Side-chain changes in a nanobody against a DUF1874 domain-containing protein

A leucine on a loop of the target, a DUF1874 domain-containing protein, sits among side chains from the nanobody's first and second binding loops, CDR1 and CDR2. Basic residues flank it, while the third binding loop, CDR3, reaches a tyrosine and another basic stretch. None of these binders has been made or tested, and all structures and binding effects are computed.

Target sequence: MRYILNSAVITSPGTYRYRLLSVEEAKDWLDRGGFYSTIGYEETADAFERVFGVRPEVRRELIKMNPGDEALVFRLTKRLGDVSKKGHIGMEEVLANLEIGLLERIE

Starting nanobody sequence: EVQLVESGGGLVQPGRSLTLSCAASGFTVSGAMMGWYRQAPGKQRELVAAILDKSILYADSVKGRFTISRDNAKNSIYLQMNSLRPEDTALYYCAAEVDDFSEIYWGQGTQVTVSS

Residues are numbered sequentially along each chain, without an antibody numbering scheme, which makes that target leucine L62. Each variant is built from and compared with the working design, the best sequence so far.

The first variant carries S55G in CDR2, where the serine rests against target L62 and hydrogen-bonds to its backbone. When S55G is introduced, the predicted complex is weaker, and the serine stays. No reliable binding geometry emerges, but glycine has no hydroxyl, so losing that hydrogen bond is a plausible cause.

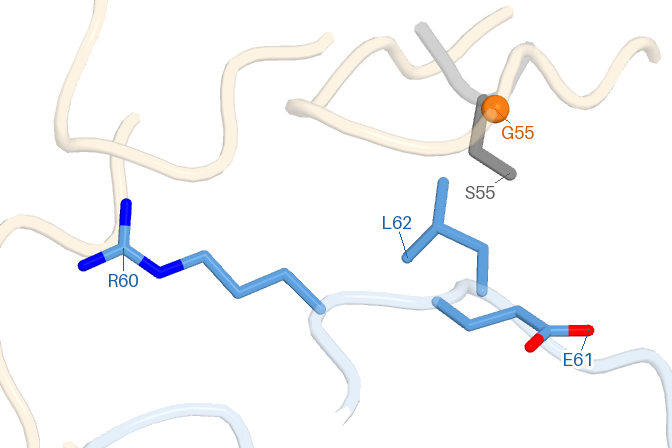
S55G beside target R60, E61 and L62, with the old side chain in gray, the new residue in orange and target residues in blue. Throughout, dashed lines are the polar contacts of just the one model drawn; some don't hold up in repeat predictions, and the text doesn't count them.

L52P changes a CDR2 leucine that lies against target R60, E61 and L62. After L52P, the binder is expected to bind more loosely, and the substitution is dropped. The variant cannot be placed on the target with confidence. Proline has less reach than leucine and constrains the backbone, and either could disturb the fit.

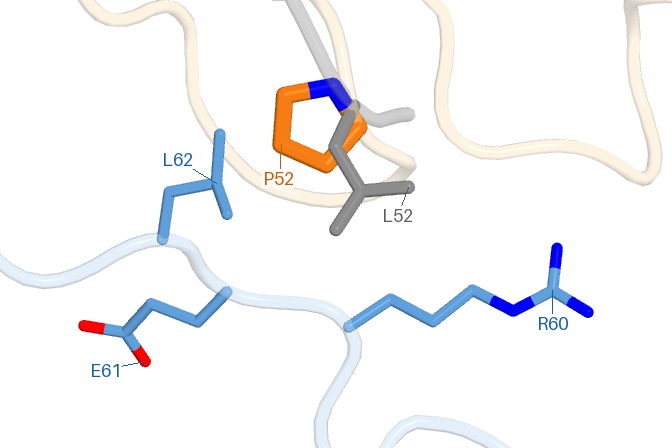
L52P with target R60, E61 and L62.

Further along CDR2, L57Y replaces a leucine touching target L62, I63 and K64. When L57Y is modeled, the complex is destabilized, so the leucine remains. The new contacts are uncertain, though a rigid aromatic ring may be too bulky for this spot.

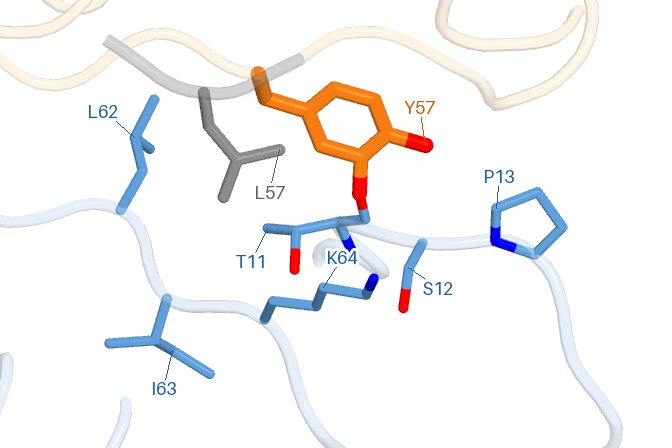
L57Y near target T11, L62, I63 and K64.

L52W returns to the binder leucine that meets target R60, E61 and L62. The predicted outcome is a more stable complex, and this variant becomes the working design. Tryptophan keeps those neighbors and also reaches target G40 and Y41, suggesting that its broad ring helps by bridging two target loops. Elsewhere, binder Y58 gains a backbone hydrogen bond to target K64, while binder D53 loses its salt bridge with target R60.

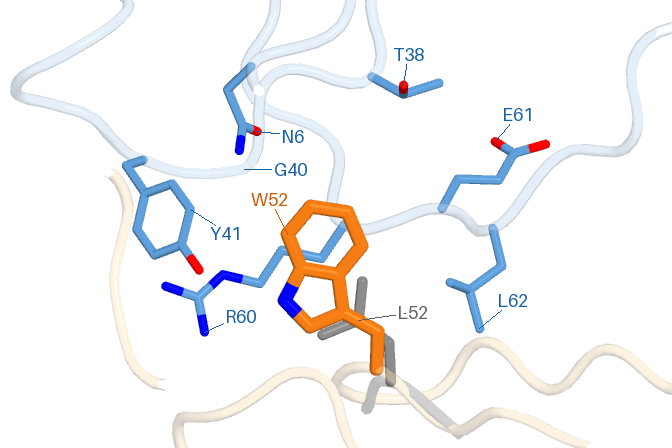
L52W among target G40, Y41, R60, E61 and L62.

The next variant pairs S55K with D99G. Binder S55 now touches target E61 as well as bonding to the L62 backbone, and binder D99, in CDR3, only grazes target Y41. With both substitutions, the modeled binder appears to bind much less tightly, and neither is kept. It has no dependable placement. Losing the serine hydroxyl or loosening CDR3 could be responsible, but the two effects cannot be separated.

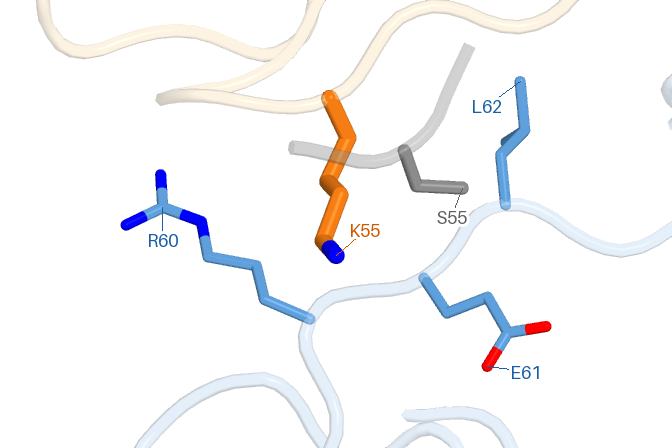
S55K beside target R60, E61 and L62.

I51L and D99S alter two binder residues at the fringe of the interface: I51 in CDR2 brushes target L62, and D99 brushes target Y41. When the pair is introduced, predicted binding is about the same, and the working design stands. Binder L51 remains marginal, while S99 makes a backbone hydrogen bond to target Y41. Unless the changes offset each other, the aspartate's charge seems dispensable at this stage.

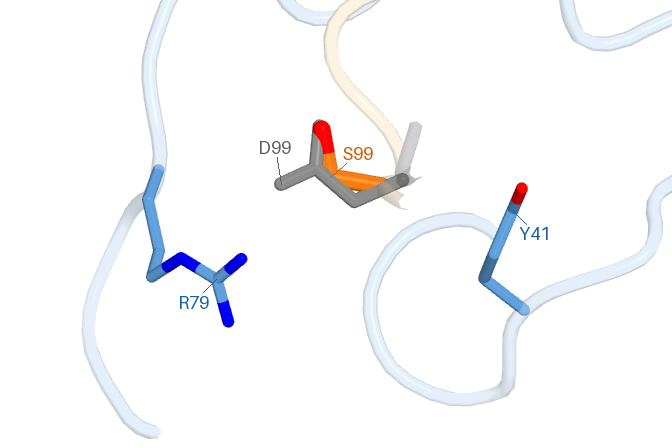
D99S with target Y41 and R79.

W52T and F101D together replace two aromatic residues. The tryptophan spans target G40, Y41 and R60 through L62, and the CDR3 phenylalanine lies on target T77, K78 and R79. After these substitutions, the binder is expected to bind far more loosely, so both rings stay. No trustworthy bound structure results. Lost packing surface is a likely explanation, although the share due to each position is unknown.

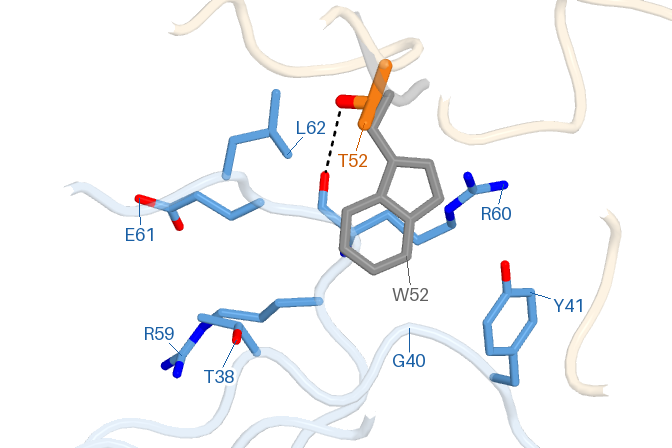
W52T among target G40, Y41, R60, E61 and L62.

Another variant combines G31L in CDR1 with D100E in CDR3. The glycine makes a backbone hydrogen bond to target R60, while the aspartate touches target Y41, hydrogen-bonds to T44 and sits near the like-charged E43. When the pair is modeled, the complex is stabilized, and both substitutions enter the working design. The leucine preserves the backbone bond, and the glutamate stays by target Y41 and E43 but no longer bonds to T44. These contacts do not explain the gain, and neither substitution can be credited alone.

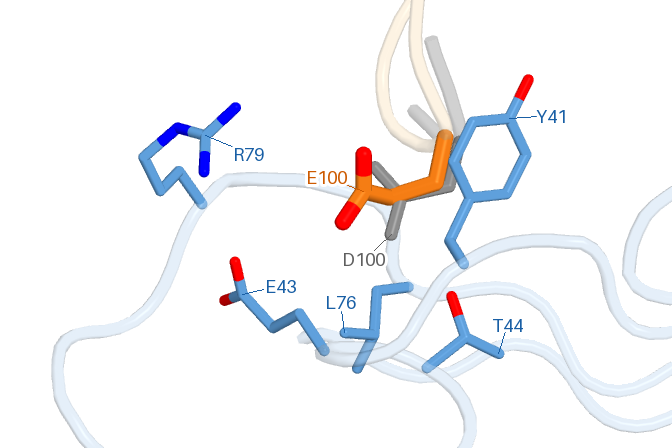
D100E near target Y41, E43, T44 and R79.

L57V shortens the CDR2 leucine, which now contacts target T11, L62, I63 and K64. The computed outcome is a less stable complex, and leucine is retained. Valine no longer reaches target I63, and binder A50 loses contact with target L62, although binder M33 gains contact with target V9. Since tyrosine also fares worse, this position seems to suit leucine's intermediate size and shape.

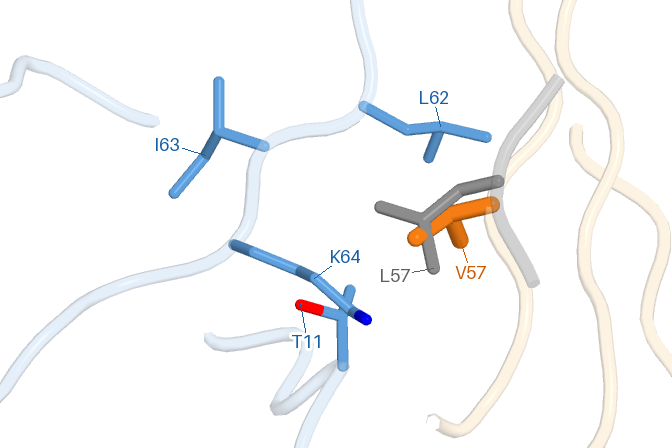
L57V with target T11, L62, I63 and K64.

I51K and D53Y both fall in CDR2, where the isoleucine skims target L62 and the aspartate leans on target R60. With this pair, the modeled binder appears to bind far less tightly, and both are discarded. Its position on the target is unresolved. Lysine may put a charge where the nanobody fold prefers a hydrophobic residue, or tyrosine may suit the arginine less well than an acid does.

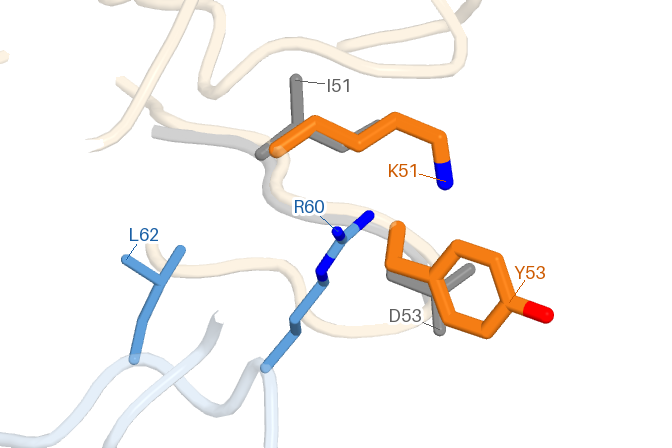
D53Y and I51K beside target R60 and L62.

S102G removes the side chain of a CDR3 serine that has no consistent target contact in the working design. When S102G is introduced, the predicted complex is tighter, and the substitution is carried forward. Glycine itself only grazes target R75, but its neighbors gain interactions. Binder D99 and F101 form backbone hydrogen bonds to target Y41 and R75, respectively, and binder E100 forms a salt bridge with target R79. Glycine's small size and backbone freedom probably let the loop settle against the target.

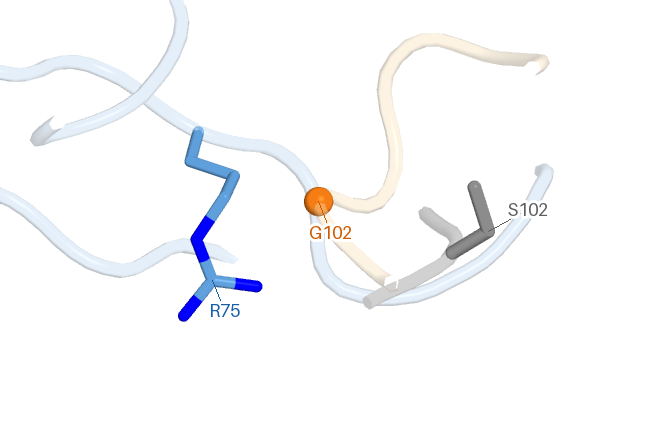
S102G near target R75, with the earlier binder superimposed on the new pose.

G102K puts a long, positive side chain on that glycine at the edge of target R75. After G102K, the binder is predicted to bind much more loosely, so glycine stays. Lysine finds no lasting partner, and the bonds from binder D99 to target Y41 and from binder E100 to target R79 disappear. This supports the idea that the position matters through the shape of the loop.

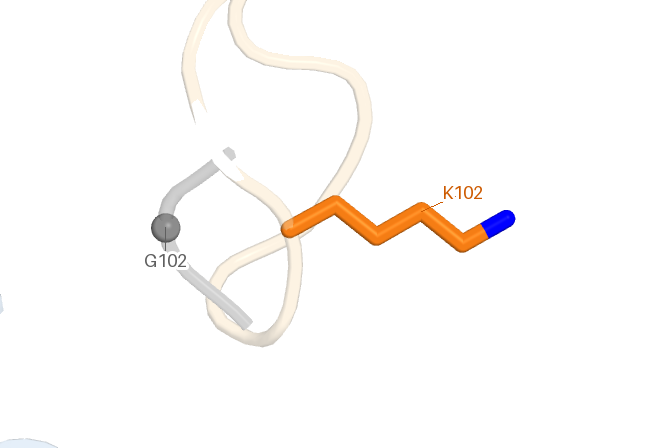
G102K with the earlier binder superimposed on the new pose and no target residue near enough to be drawn.

D53R is next combined with F101Y. The aspartate touches target R60, while the phenylalanine lies along target L76 through R79 and bonds through its backbone to R75. When these substitutions are modeled, the complex is strongly destabilized, and neither is adopted. No clear binding arrangement is found. A new arginine could repel target R60, but this variant cannot distinguish that from an effect of the tyrosine.

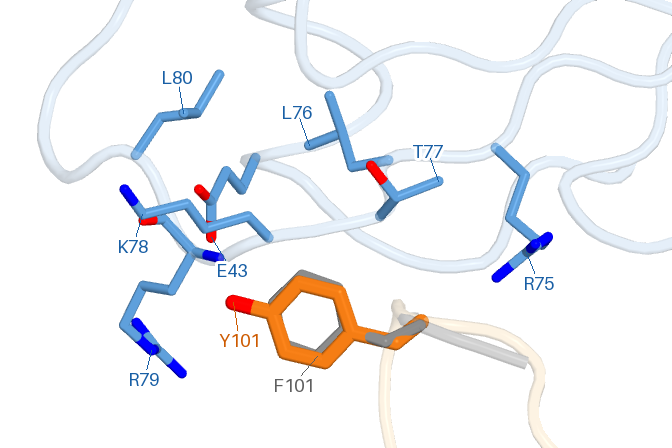
F101Y beside target R75, L76, T77, K78 and R79.

D99E adds a methylene group to the CDR3 aspartate whose backbone bonds to target Y41. The predicted outcome is a much less stable complex, and aspartate remains. Glutamate makes only glancing contact with that tyrosine, and binder F101 loses both its bond to target R75 and its contact with L76. The charge is unchanged, and serine is tolerated in the earlier pairing with I51L, so the extra length probably unsettles the loop.

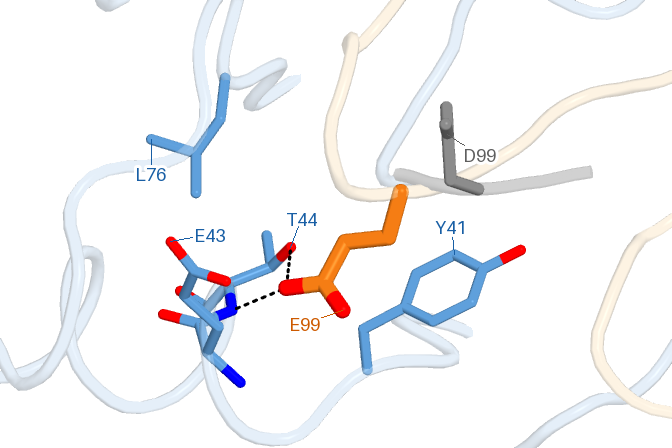
D99E near target Y41, E43, T44 and L76.

In CDR1, M33I replaces a methionine nestled against target V9 and L62. With M33I, the modeled binder appears to bind far less tightly, and methionine is kept. Isoleucine misses target V9 and scarcely reaches L62. Binder L31 and D99 also lose their backbone hydrogen bonds, and binder A50 parts from target L62. A shorter, branched side chain apparently cannot fill the space that flexible methionine does, with effects that spread across the interface.

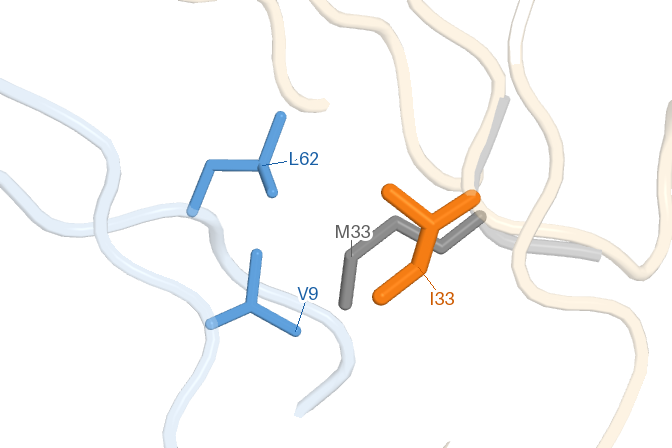
M33I with target V9 and L62.

W52H places a different ring at the CDR2 position that covers target G40, Y41 and R60 through L62. When W52H is introduced, the predicted complex is far weaker, so tryptophan stays. The variant's contacts cannot be assigned reliably, but histidine is smaller and more polar, and likely fails to span both target loops.

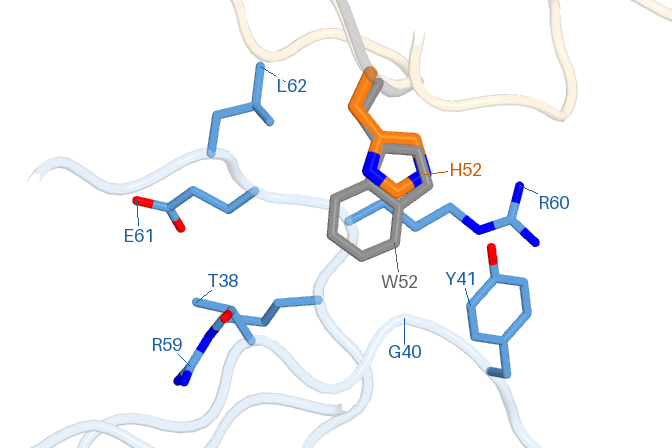
W52H among target G40, Y41, R60, E61 and L62.

E100T changes the CDR3 glutamate that rests on target Y41 and pairs with R79 while lying near the acidic E43. After E100T, the binder is expected to bind much more loosely, and glutamate is retained. Threonine touches target Y41 and E43 without charge repulsion, but cannot form the salt bridge. Binder D99 pairs with target R79 instead, and binder L31 loses its bond to target R60. The substitute salt bridge seems not to make up for these losses.

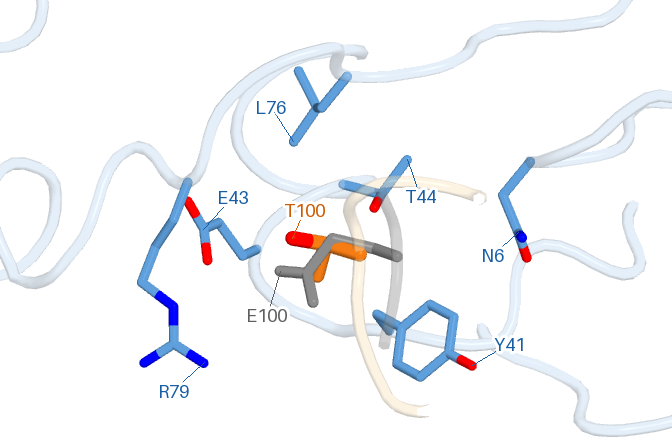
E100T near target Y41, E43, T44 and R79.

F101Y on its own adds a hydroxyl to the CDR3 ring lying along target L76 through R79. When F101Y is modeled, the complex is greatly destabilized, and phenylalanine remains. Tyrosine keeps the backbone bond to target R75 and adds a hydrogen bond to the R79 backbone. However, contact with target T77 is lost, as is the salt bridge from binder E100 to target R79. Accommodating the hydroxyl may cost more than its new bond returns.

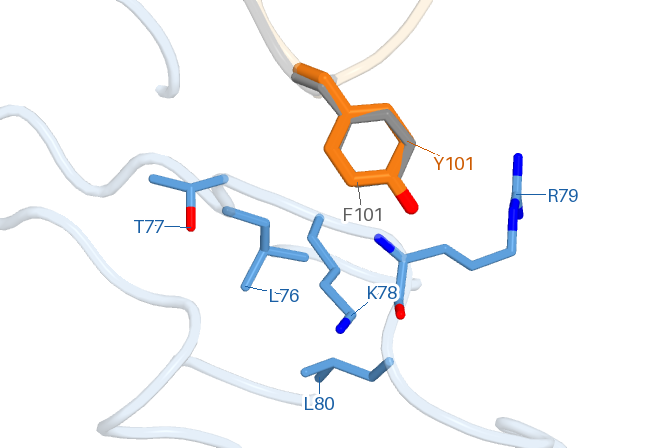
F101Y with target L76, T77, K78, R79 and L80.

The best design overall carries G31L, L52W, D100E and S102G. It is predicted to bind far better than the starting nanobody, and its interface is modeled with confidence.

Final nanobody sequence: EVQLVESGGGLVQPGRSLTLSCAASGFTVSLAMMGWYRQAPGKQRELVAAIWDKSILYADSVKGRFTISRDNAKNSIYLQMNSLRPEDTALYYCAAEVDEFGEIYWGQGTQVTVSS

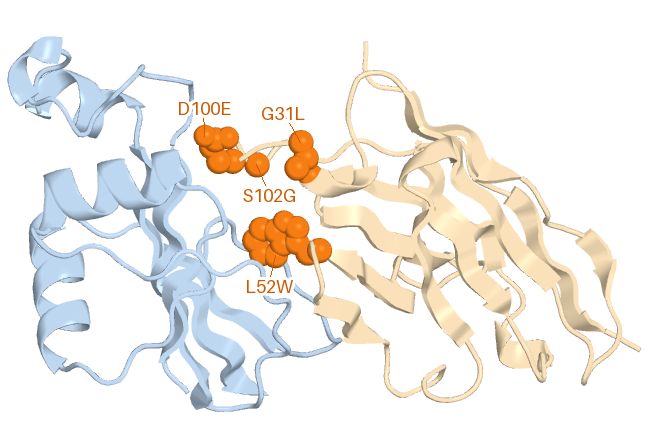
The whole final complex, with the target in pale blue, the binder in pale orange and side chains that differ from the start as orange spheres.

Against this target, the predictions favor closely fitted hydrophobic side chains around target L62: a flexible methionine at binder position 33, a broad tryptophan at 52 that also reaches target G40 and Y41, and a leucine at 57. A serine at binder position 55 supplies a hydrogen bond to the target backbone. Binder L47, D60 and E97 contact target T11, K64 and S7, respectively, but no variant tests them.

In CDR3, the predictions favor a short side chain at 99, an acid at 100 that can reach target R79, phenylalanine at 101 and glycine at 102. Binder L31 has support only as a partner of D100E. The computed results argue against smaller residues at 52, isoleucine at 33, valine or tyrosine at 57, and removing the hydroxyl at 55. They also discourage lengthening 99, putting threonine at 100, adding a hydroxyl at 101 or placing lysine at 102. Every variant that adds a positive charge near this basic site is predicted to bind much worse, though most of those carry a second substitution, so charge alone is not established as the cause.